The target was a polyketide cyclase/dehydrase from Nocardioides, and the sequence used may be a single domain of that protein.

Target sequence: MRQTPAMRTRRRWVRVLVEPVRVEESVTFEVPRGAVEVWDFMWDPQSLHVIEQEVTYAGTLPGTPAGQVGEVQVSMHHTGLERQLTALEVVAMEPGRMAMTRTLTAALPSGGRLDVEPTGEHSCRLTQSFHTDVPAGVEASYVDIQRAGLREAALELRDRVLRHFAN

The site lay across several target strands, including Thr56 and Tyr57, Val74 to Met76, Arg83 to Ala87, and Arg102. It extended to the loops carrying Leu61 and Pro62 and Leu104 to Pro109, and to helical Tyr142 and Gln146. The binder was an 87-residue minibinder, and every mutation below was made in it.

Starting design: MSPEERARIEANVDRAIAQIRAQGEAAGGADLADDLLDSNPRPVRDFLRSLLDPDASDEDIMAAFVALVRSSGGKVSLDISFLRFAR

The two are predicted to dock like this:
């Protein structure tokens, strides 16, 4: 282990979390389409080609129950020159109204929730949230990094969904 | 695949496992990563091998991931975003 001059002159300690913290961000927006159409779009794993960038494969994991609790949806995508797998498991579902997921391919417990509420025959309100559970003992600044990432993901999802339904 | 290429892939799998454990420790979630790796050593290695194999298809990787999910009873928590895959 090697100490550097910068480490020797730093007298301040990095603050760590004393308690676990759930970091959660959400977005709520109106979609000019009926709730059934929006639900079917949002829940179809092929929609990941639309609402995520650079997806090369998306689908329901074979052997898991499509459209039900226990379904695992998988996407493969490129981030620059790298290929990355993302997998989500459905942990709660009220078809046409709400689904909750957990992310299987993350270091920390994380997931999301989708709510679709009809607001008219041809309109609905969509709420998408994302969360990450940050344990005690982790550097406190990590919470801010996680929050910013979740917020960016929520806003990007909103923009892509609205762009898709703008026609 | 040559014995040299296979040995390189296995070494890369070893490095990936070490990095997964290190990432979990740094993020305060070392117990979750360690539990998965310790309880499911072969399925994790098979999955990581498929990710690092330049000839593996997306479907091959999916099949290895299915096996891991089944072995772990759906208790998968792996940060693989740091892995580099040359395809």
């Amino acid at each position: 282990m090697r100490q550097t001059p910068a480490m020797r002159t730093r007298r301040r300690w990095v603050r760590v979390l004393v308690e676990p913290v759930r970091v959660e961000e959400s977005v709520t927006f109106e979609v000019p389409r009926g709730a059934v159409e929006v639900w079917d779009f949002m829940w179809d794993p092929q929609s990941l080609h639309v609402i995520e960038q650079e997806v090369t494969y998306a689908g329901t994991l074979p052997g898991t129950p499509a459209g039900q609790v226990g379904e695992v949806q998988v996407s493969m995508h490129h981030t620059g020159l790298e290929r990355q797998l993302t997998a989500l498991e459905v942990v709660a579902m009220e078809p046409g109204r709400m689904a909750m997921t957990r992310t299987l391919t993350a270091a920390l417990p994380s997931g999301g929730r989708l709510d679709v509420e009809p607001t008219g025959e041809h309109s609905c309100r969509l709420t998408q949230s994302f969360h990450t559970d940050v344990p005690a003992g982790v550097e406190a600044s990590y919470v801010d990094i996680q929050r910013a990432g979740l917020r960016e993901a929520a806003l990007e999802l909103r923009d892509r969904v609205l762009r898709h339904f703008a026609n | 695949m040559s014995p040299e290429e296979r040995a390189r892939i296995e070494a890369n799998v070893d490095r990936a496992i070490a990095q997964i454990r290190a990432q979990g420790e740094a993020a305060g979630g070392a117990d979750l990563a360690d539990d998965l790796l310790d309880s499911n050593p072969r399925p994790v290695r098979d999955f990581l091998r498929s990710l690092l194999d330049p000839d593996a298809s997306d479907e091959d990787i999916m099949a290895a991931f299915v096996a891991l999910v089944r072995s772990s009873g759906g208790k998968v928590s792996l940060d693989i975003s740091f892995l580099r895959f040359a395809r």

All structures and binding outcomes here are computed predictions that only experiments could confirm.

## Variant 1: position 29

Gly29, in the binder's second helix, was mutated to Gln. The starting design could not be placed reliably on the target, so the glycine had no known contacts. The variant was level with the start by the score and was not kept. Its placement remained just as uncertain.

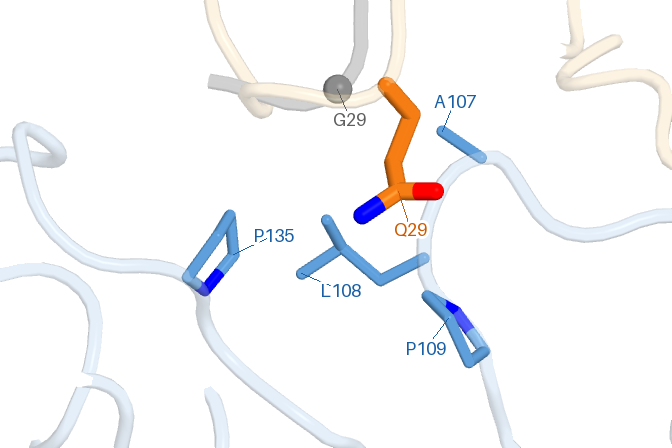
Gly29 to Gln near target Ala107, Leu108, Pro109 and Pro135, with the old side chain gray, the new one orange and target residues blue. In every panel, a dashed line is a polar contact in that particular model; a bond that most other predictions lack is treated as absent in the text.

## Variant 2: positions 27 and 77

Ala27 in the first helix became Lys, and Ser77 in a loop became Asp. Neither original residue had a dependable contact. The score was essentially unchanged, and the starting design stayed. The two added charges had not produced a defined binding mode.

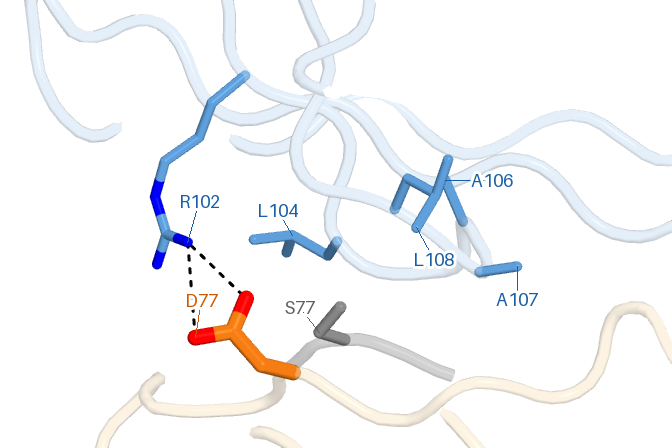
Ser77 to Asp, with target Arg102, Leu104 and Ala106 to Leu108.

## Variant 3: positions 56, 77 and 78

Three loop residues without established target partners were mutated: Ala56 to Asp, Ser77 to Ala and Leu78 to Phe. By the score, this variant tied with the start and was set aside. With the pose still unresolved, no contacts could be interpreted.

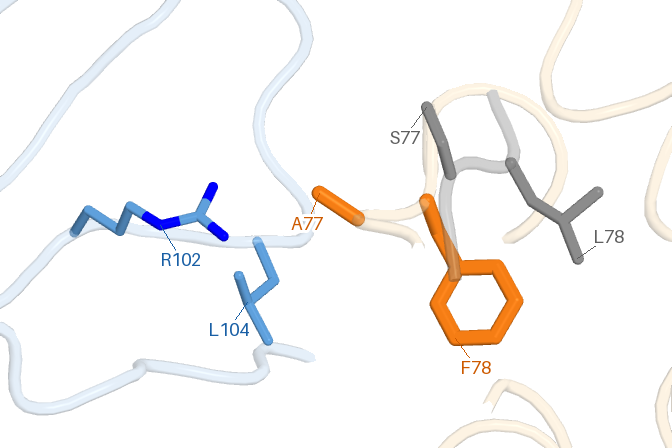
Ser77 to Ala and Leu78 to Phe near target Arg102 and Leu104, with the old binder laid onto the new pose.

## Variant 4: position 27

Ala27, in the first helix and without a known partner, was mutated to Val. This variant was superior by the score and became the best design so far. The binder now had a credible pose, with Val27 resting against target Leu108. Valine's two extra methyl groups probably supplied a hydrophobic contact that helped settle the binder in one orientation.

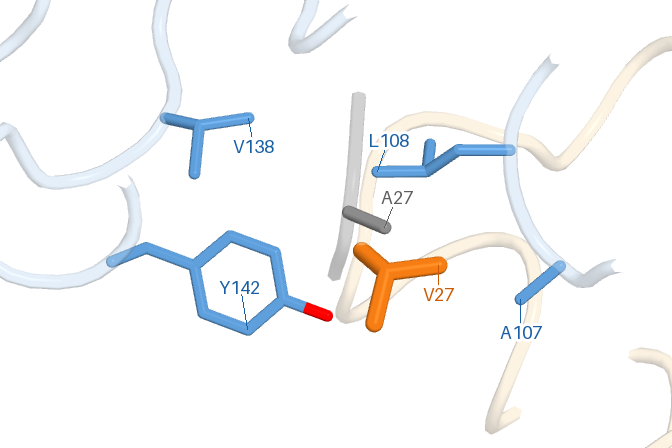
Ala27 to Val, with target Ala107, Leu108, Val138 and Tyr142.

## Variant 5: positions 62 and 78

Met62 in the fourth helix became Tyr, and loop residue Leu78 became Trp. Met62 had lain against target Tyr57, Val74, Met76 and Leu85, while Leu78 shared a backbone hydrogen bond with target Ala106. The score hardly moved, and neither mutation was kept.

Tyr62 retained much of the packing and hydrogen-bonded to the backbone of target Gly59 and Val74, but no longer reached target Leu85. Trp78 lost the backbone bond and only grazed the target loop. Binder Asp58 traded its hydrogen bond to target Thr56 for contact with target Tyr57. Gains and losses may have cancelled.

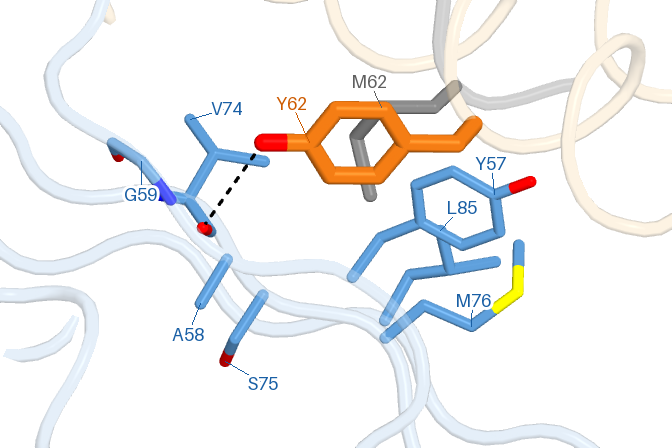
Met62 to Tyr, with target Tyr57 to Gly59, Val74 to Met76, and Leu85.

## Variant 6: position 70

Arg70 in the fourth helix, which hydrogen-bonded to the backbone of target Pro62, was mutated to Lys. The variant was neither superior nor inferior by the score, so Arg70 stayed. Lysine kept the charge but merely brushed that proline. Elsewhere, binder Val76 gained a backbone hydrogen bond with target Thr105, and binder Ile80 met target Leu85. Either the arginine's bond mattered little or these contacts made up for it.

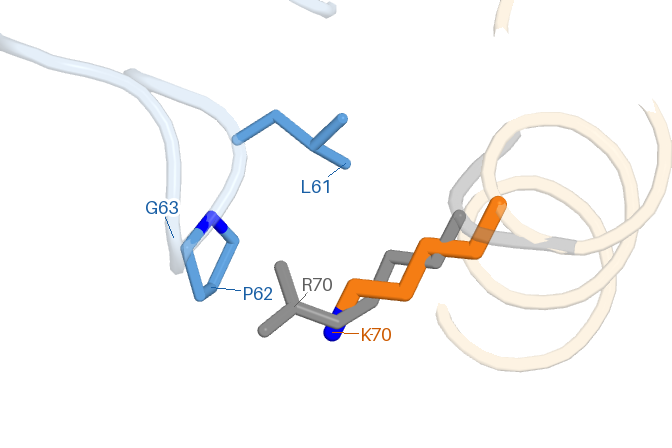
Arg70 to Lys, with target Leu61, Pro62 and Gly63.

## Variant 7: positions 61 and 66

Ile61 and Val66, both in the fourth helix, were each mutated to Tyr. Ile61 had packed against target Met76 and Arg83, and Val66 against target Leu61. The result was inferior by the score and was discarded. The binder could no longer be placed with confidence. Two large rings may have crowded spaces suited to compact aliphatic side chains, though either mutation could have been responsible.

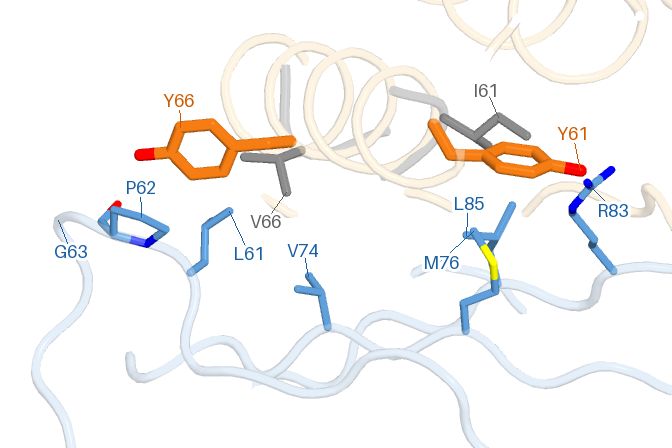
Ile61 to Tyr and Val66 to Tyr, laid onto the earlier design's pose, with target residues including Leu61, Met76 and Arg83.

## Variant 8: positions 75 and 77

Loop residues Lys75 and Ser77 became Asn and Pro, respectively. Lys75 had been in marginal contact with target Arg102, and Ser77 with target Leu104. Far superior by the score, this variant became the best design so far.

The pose shifted, and Asn75 hydrogen-bonded to target Arg102, while Pro77 skimmed target Leu104 to Ala107. Binder Val76 formed a backbone hydrogen bond with target Leu104 and binder Leu51 reached target Arg83, although binder Asp79 left target Ala107. Asparagine plausibly replaced repulsion between positive charges with a hydrogen bond, and proline may have stiffened the loop. Their contributions were not separated.

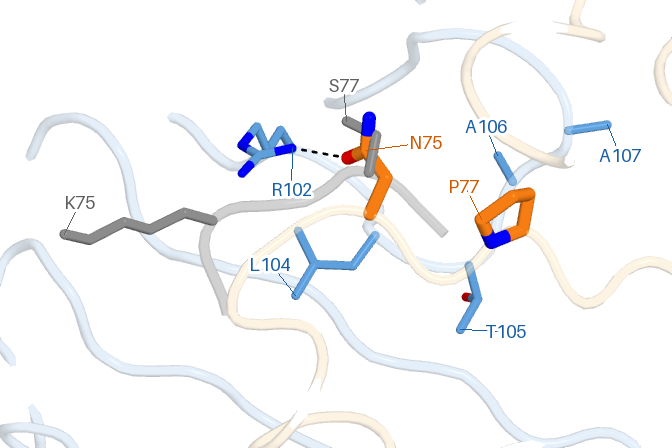
Lys75 to Asn and Ser77 to Pro, with target Arg102 and Leu104 to Ala107 and the old binder laid onto the new pose.

## Variant 9: positions 27, 65 and 75

Val27 became Leu, Phe65 in the fourth helix became Tyr, and Asn75 became Leu. Val27 had touched target Leu108 and Tyr142, Phe65 had sat among target Val74, Leu85, Thr86, Ala87 and Thr105, and Asn75 had bonded to target Arg102. The score rated the combination far inferior, and it was dropped.

In a shifted pose, Leu27 lost target Tyr142, Tyr65 kept only target Leu85 and Ala87 while adding target Leu61, and Leu75 lay against target Glu89 and Leu104 without its hydrogen bond. Binder Asp58 lost its salt bridge to target Arg83. New bonds from the binder backbone to that arginine apparently could not offset so many disruptions.

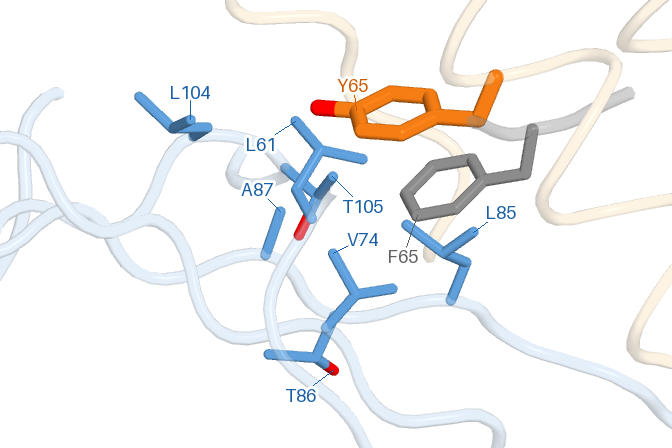
Phe65 to Tyr, with target residues including Leu61, Val74, Leu85, Ala87 and Thr105.

## Variant 10: positions 28, 56 and 58

The mutations were Gly28 to Gln and Ala56 to Asp in loops, and Asp58 to Arg in the fourth helix. Gly28 had lightly touched target Arg15, Leu108 and Pro135, and Ala56 target Arg83. Asp58 had contacted target Met76, hydrogen-bonded to target His78 and formed a salt bridge with target Arg83.

This variant was far inferior by the score and was not kept. No reliable pose remained. Reversing the charge opposite target Arg83 was a likely cause, but losing the flexible glycine could also have contributed.

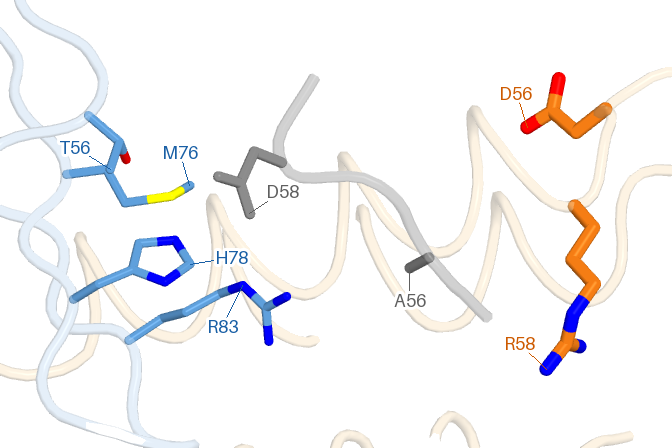
Asp58 to Arg and Ala56 to Asp, laid onto the earlier design's pose, with target Thr56, Met76, His78 and Arg83.

## Variant 11: position 33

Ala33 in the second helix, which had no consistent target contact, was mutated to Ile. By the score the variant was far inferior, so alanine stayed. Ile33 only brushed target Ala107, while binder Leu32 lost target Pro109 and binder Leu78 lost a backbone hydrogen bond with target Thr105. The bulkier, branched side chain may have disturbed how the helix and loop sat against this part of the target.

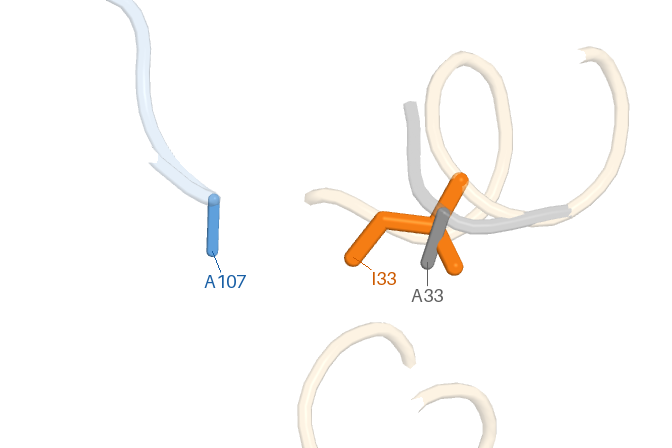
Ala33 to Ile, with target Ala107.

## Variant 12: positions 28 and 62

Gly28 was mutated to Tyr and Met62 to Ile. The glycine had lain at the edge of target Arg15, Leu108 and Pro135, and the methionine had spanned target Tyr57, Val74, Ser75, Met76 and Leu85. The pair proved far inferior by the score and was discarded.

The predicted placement became unreliable. Isoleucine may have lacked the reach shared by methionine and the tyrosine tolerated earlier at position 62. Alternatively, the loop at position 28 may have had no room for a ring.

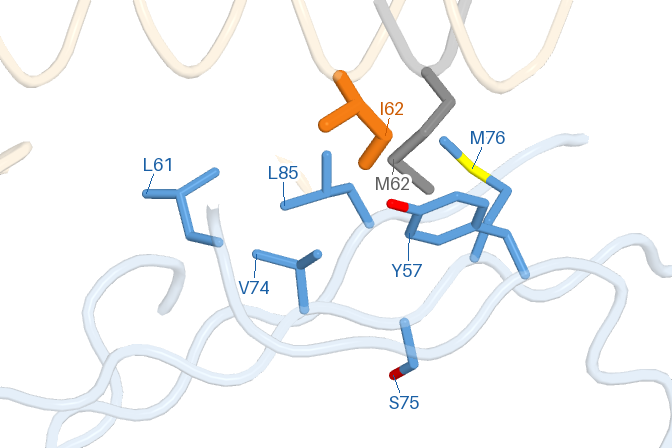
Met62 to Ile, with target Tyr57, Leu61, Val74 to Met76, and Leu85.

## Variant 13: positions 32, 75 and 82

Leu32 in the second helix became Ser, Asn75 reverted to Lys, and loop residue Phe82 became Tyr. Leu32 had covered target Leu108 and Pro109, Asn75 had hydrogen-bonded to target Arg102, and Phe82 had no stable partner. The score placed this variant far below the best design so far, which was retained.

The pose moved, and neither Ser32 nor Tyr82 held a target contact. Lys75 sat close to target Arg102, and binder Arg87 approached target Arg83. Lost hydrophobic packing and two like-charge pairings probably both counted against it.

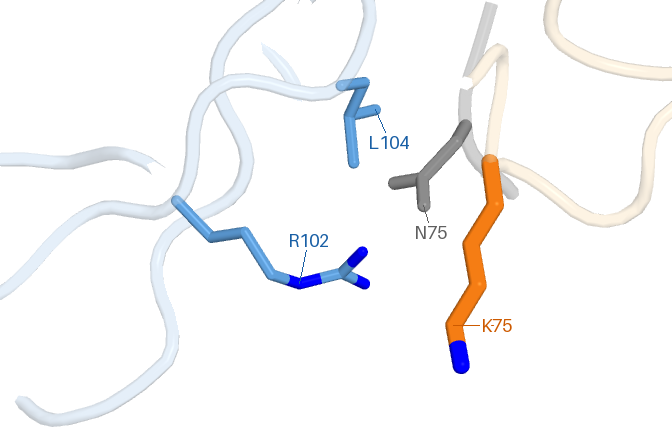
Asn75 to Lys, with target Arg102 and Leu104.

## Variant 14: positions 27 and 65

Val27 was mutated to Lys and Phe65 to His. Val27 had rested on target Leu108 and Tyr142, and Phe65 on target Val74, Leu85 to Ala87, and Thr105. The outcome was far inferior by the score, and neither mutation was carried forward. The binder lost its defined pose, probably because polar side chains suited one or both of these largely hydrophobic patches poorly.

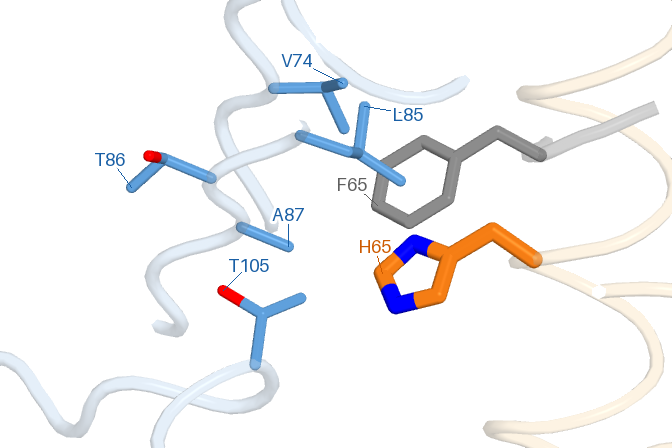
Phe65 to His, with target Val74, Leu85 to Ala87, and Thr105.

## Variant 15: positions 29, 56 and 74

Gly29 became Val, Ala56 became Gln, and loop residue Gly74 became Tyr. All had made only faint contacts: Gly29 with target Ala107 and Leu108, Ala56 with target Arg83, and Gly74 with target Arg102 and Leu104. Inferior by the score, the variant was set aside.

Val29 and Gln56 remained peripheral, while Tyr74 packed against target Leu61 and bonded through its backbone to target Arg102. However, the pose shifted, separating binder Leu32, Leu51 and Asn75 from target Pro109, Arg83 and Arg102, respectively. The added bulk seemed to cost more than it supplied.

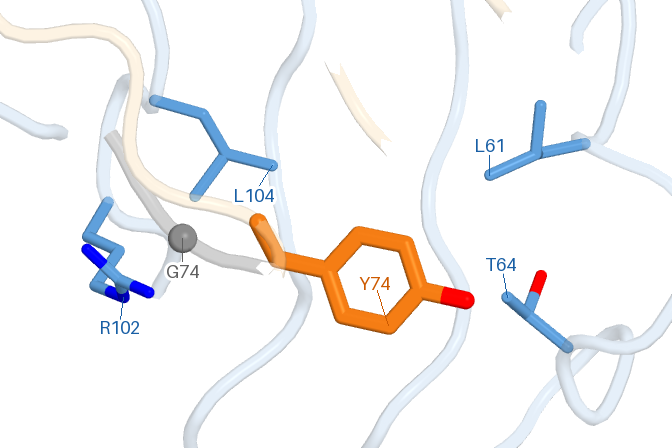
Gly74 to Tyr, with target Leu61, Thr64, Arg102 and Leu104.

## Variant 16: positions 39, 80 and 85

Ser39 in the second helix became Arg, while loop residues Ile80 and Phe85 became Thr and Tyr, respectively. None had a persistent target contact. This variant was superior by the score and took over as the best design so far.

Arg39 and Thr80 made no steady contact either, and Tyr85 just reached target Gln146. Binder Asp79 gained packing against target Thr105. These small changes did not clearly explain the improvement, and no single mutation could be credited.

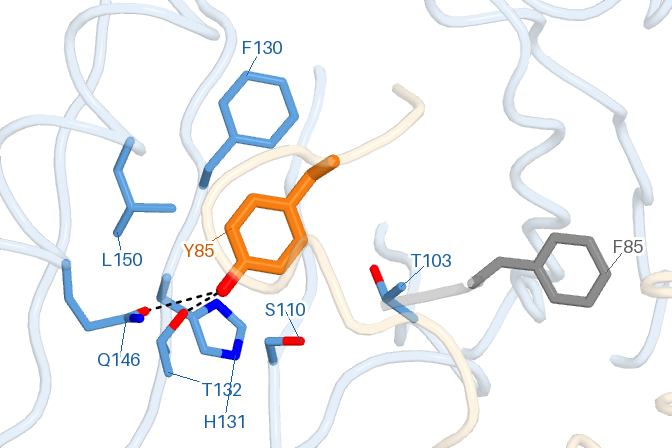
Phe85 to Tyr, with target residues including Thr103, Phe130 and Gln146 and the old binder laid onto the new pose.

## Variant 17: positions 65, 76 and 85

Phe65 became Tyr, loop residue Val76 became Ile, and Tyr85 became Trp. Phe65 had nestled among target Val74, Leu85 to Ala87, and Thr105. Val76 had shared a backbone hydrogen bond with target Leu104, and Tyr85 had grazed target Gln146. The variant was far inferior by the score and was not kept.

The pose shifted, with Tyr65 leaving target Val74 and Thr86 and touching target Leu61. Ile76 lost the backbone bond, Trp85 had no steady partner, and binder Arg70 lost its bond to target Pro62. Tyr65 had moved similarly in variant 9, suggesting that its hydroxyl fitted poorly, although it was never tested alone.

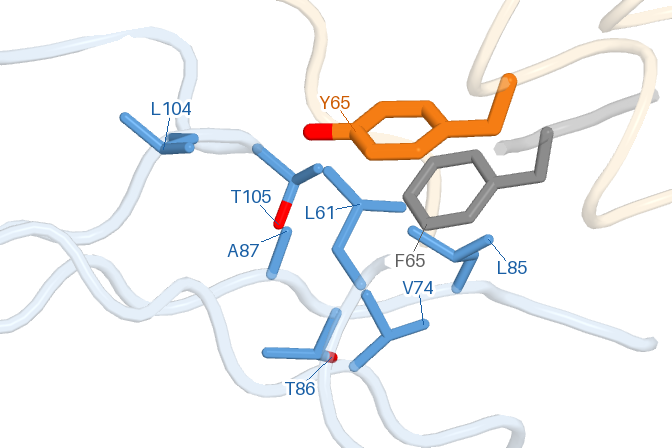
Phe65 to Tyr, with target residues including Leu61, Val74, Thr86 and Thr105.

## The final design

Variant 16 was the overall best, far superior to the start by the score and with a confidently predicted interface. It carried Ala27 to Val, Ser39 to Arg, Lys75 to Asn, Ser77 to Pro, Ile80 to Thr and Phe85 to Tyr.

Final design: MSPEERARIEANVDRAIAQIRAQGEAVGGADLADDLLDRNPRPVRDFLRSLLDPDASDEDIMAAFVALVRSSGGNVPLDTSFLRYAR

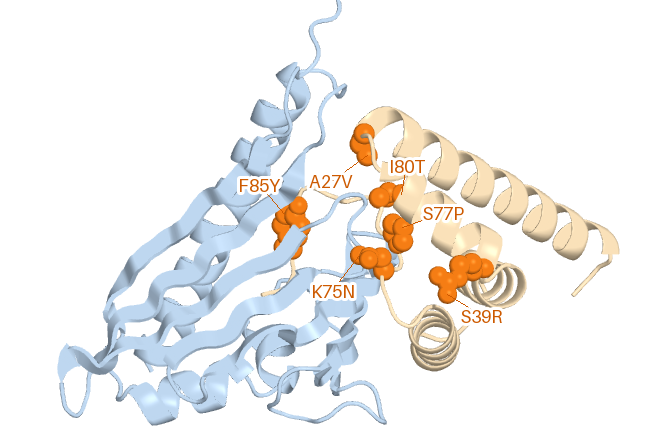
The final complex, with the target pale blue, the binder pale orange and side chains that differ from the start as orange spheres.

## What the predictions favored

The predictions favored a hydrophobic fourth helix lying across the target's strands. Binder Phe65 covered the patch around target Val74 and Ala87, with a long side chain at position 62 and compact Ile61 and Val66 nearby. Binder Phe47 and Leu51 added packing against target Leu85 and Arg83. At a second patch, binder Val27 met target Leu108 and Tyr142, and binder Leu32 met target Leu108 and Pro109.

The target's arginines were best matched by acidic or neutral polar partners: binder Asp58 for target Arg83 and binder Asn75 for target Arg102. The binder loop containing Pro77 bonded through the backbones of Val76 and Asp79 to target Leu104 and Thr105. Binder position 70 accepted either Arg or Lys.

The predictions disfavored Ile in place of binder Ala33. On weaker evidence from combined mutations, they also argued against positive charge at binder positions 58 and 75, polar replacements at 27, 32 and 65, paired tyrosines at 61 and 66, and added bulk at Gly28, Gly29 or Gly74.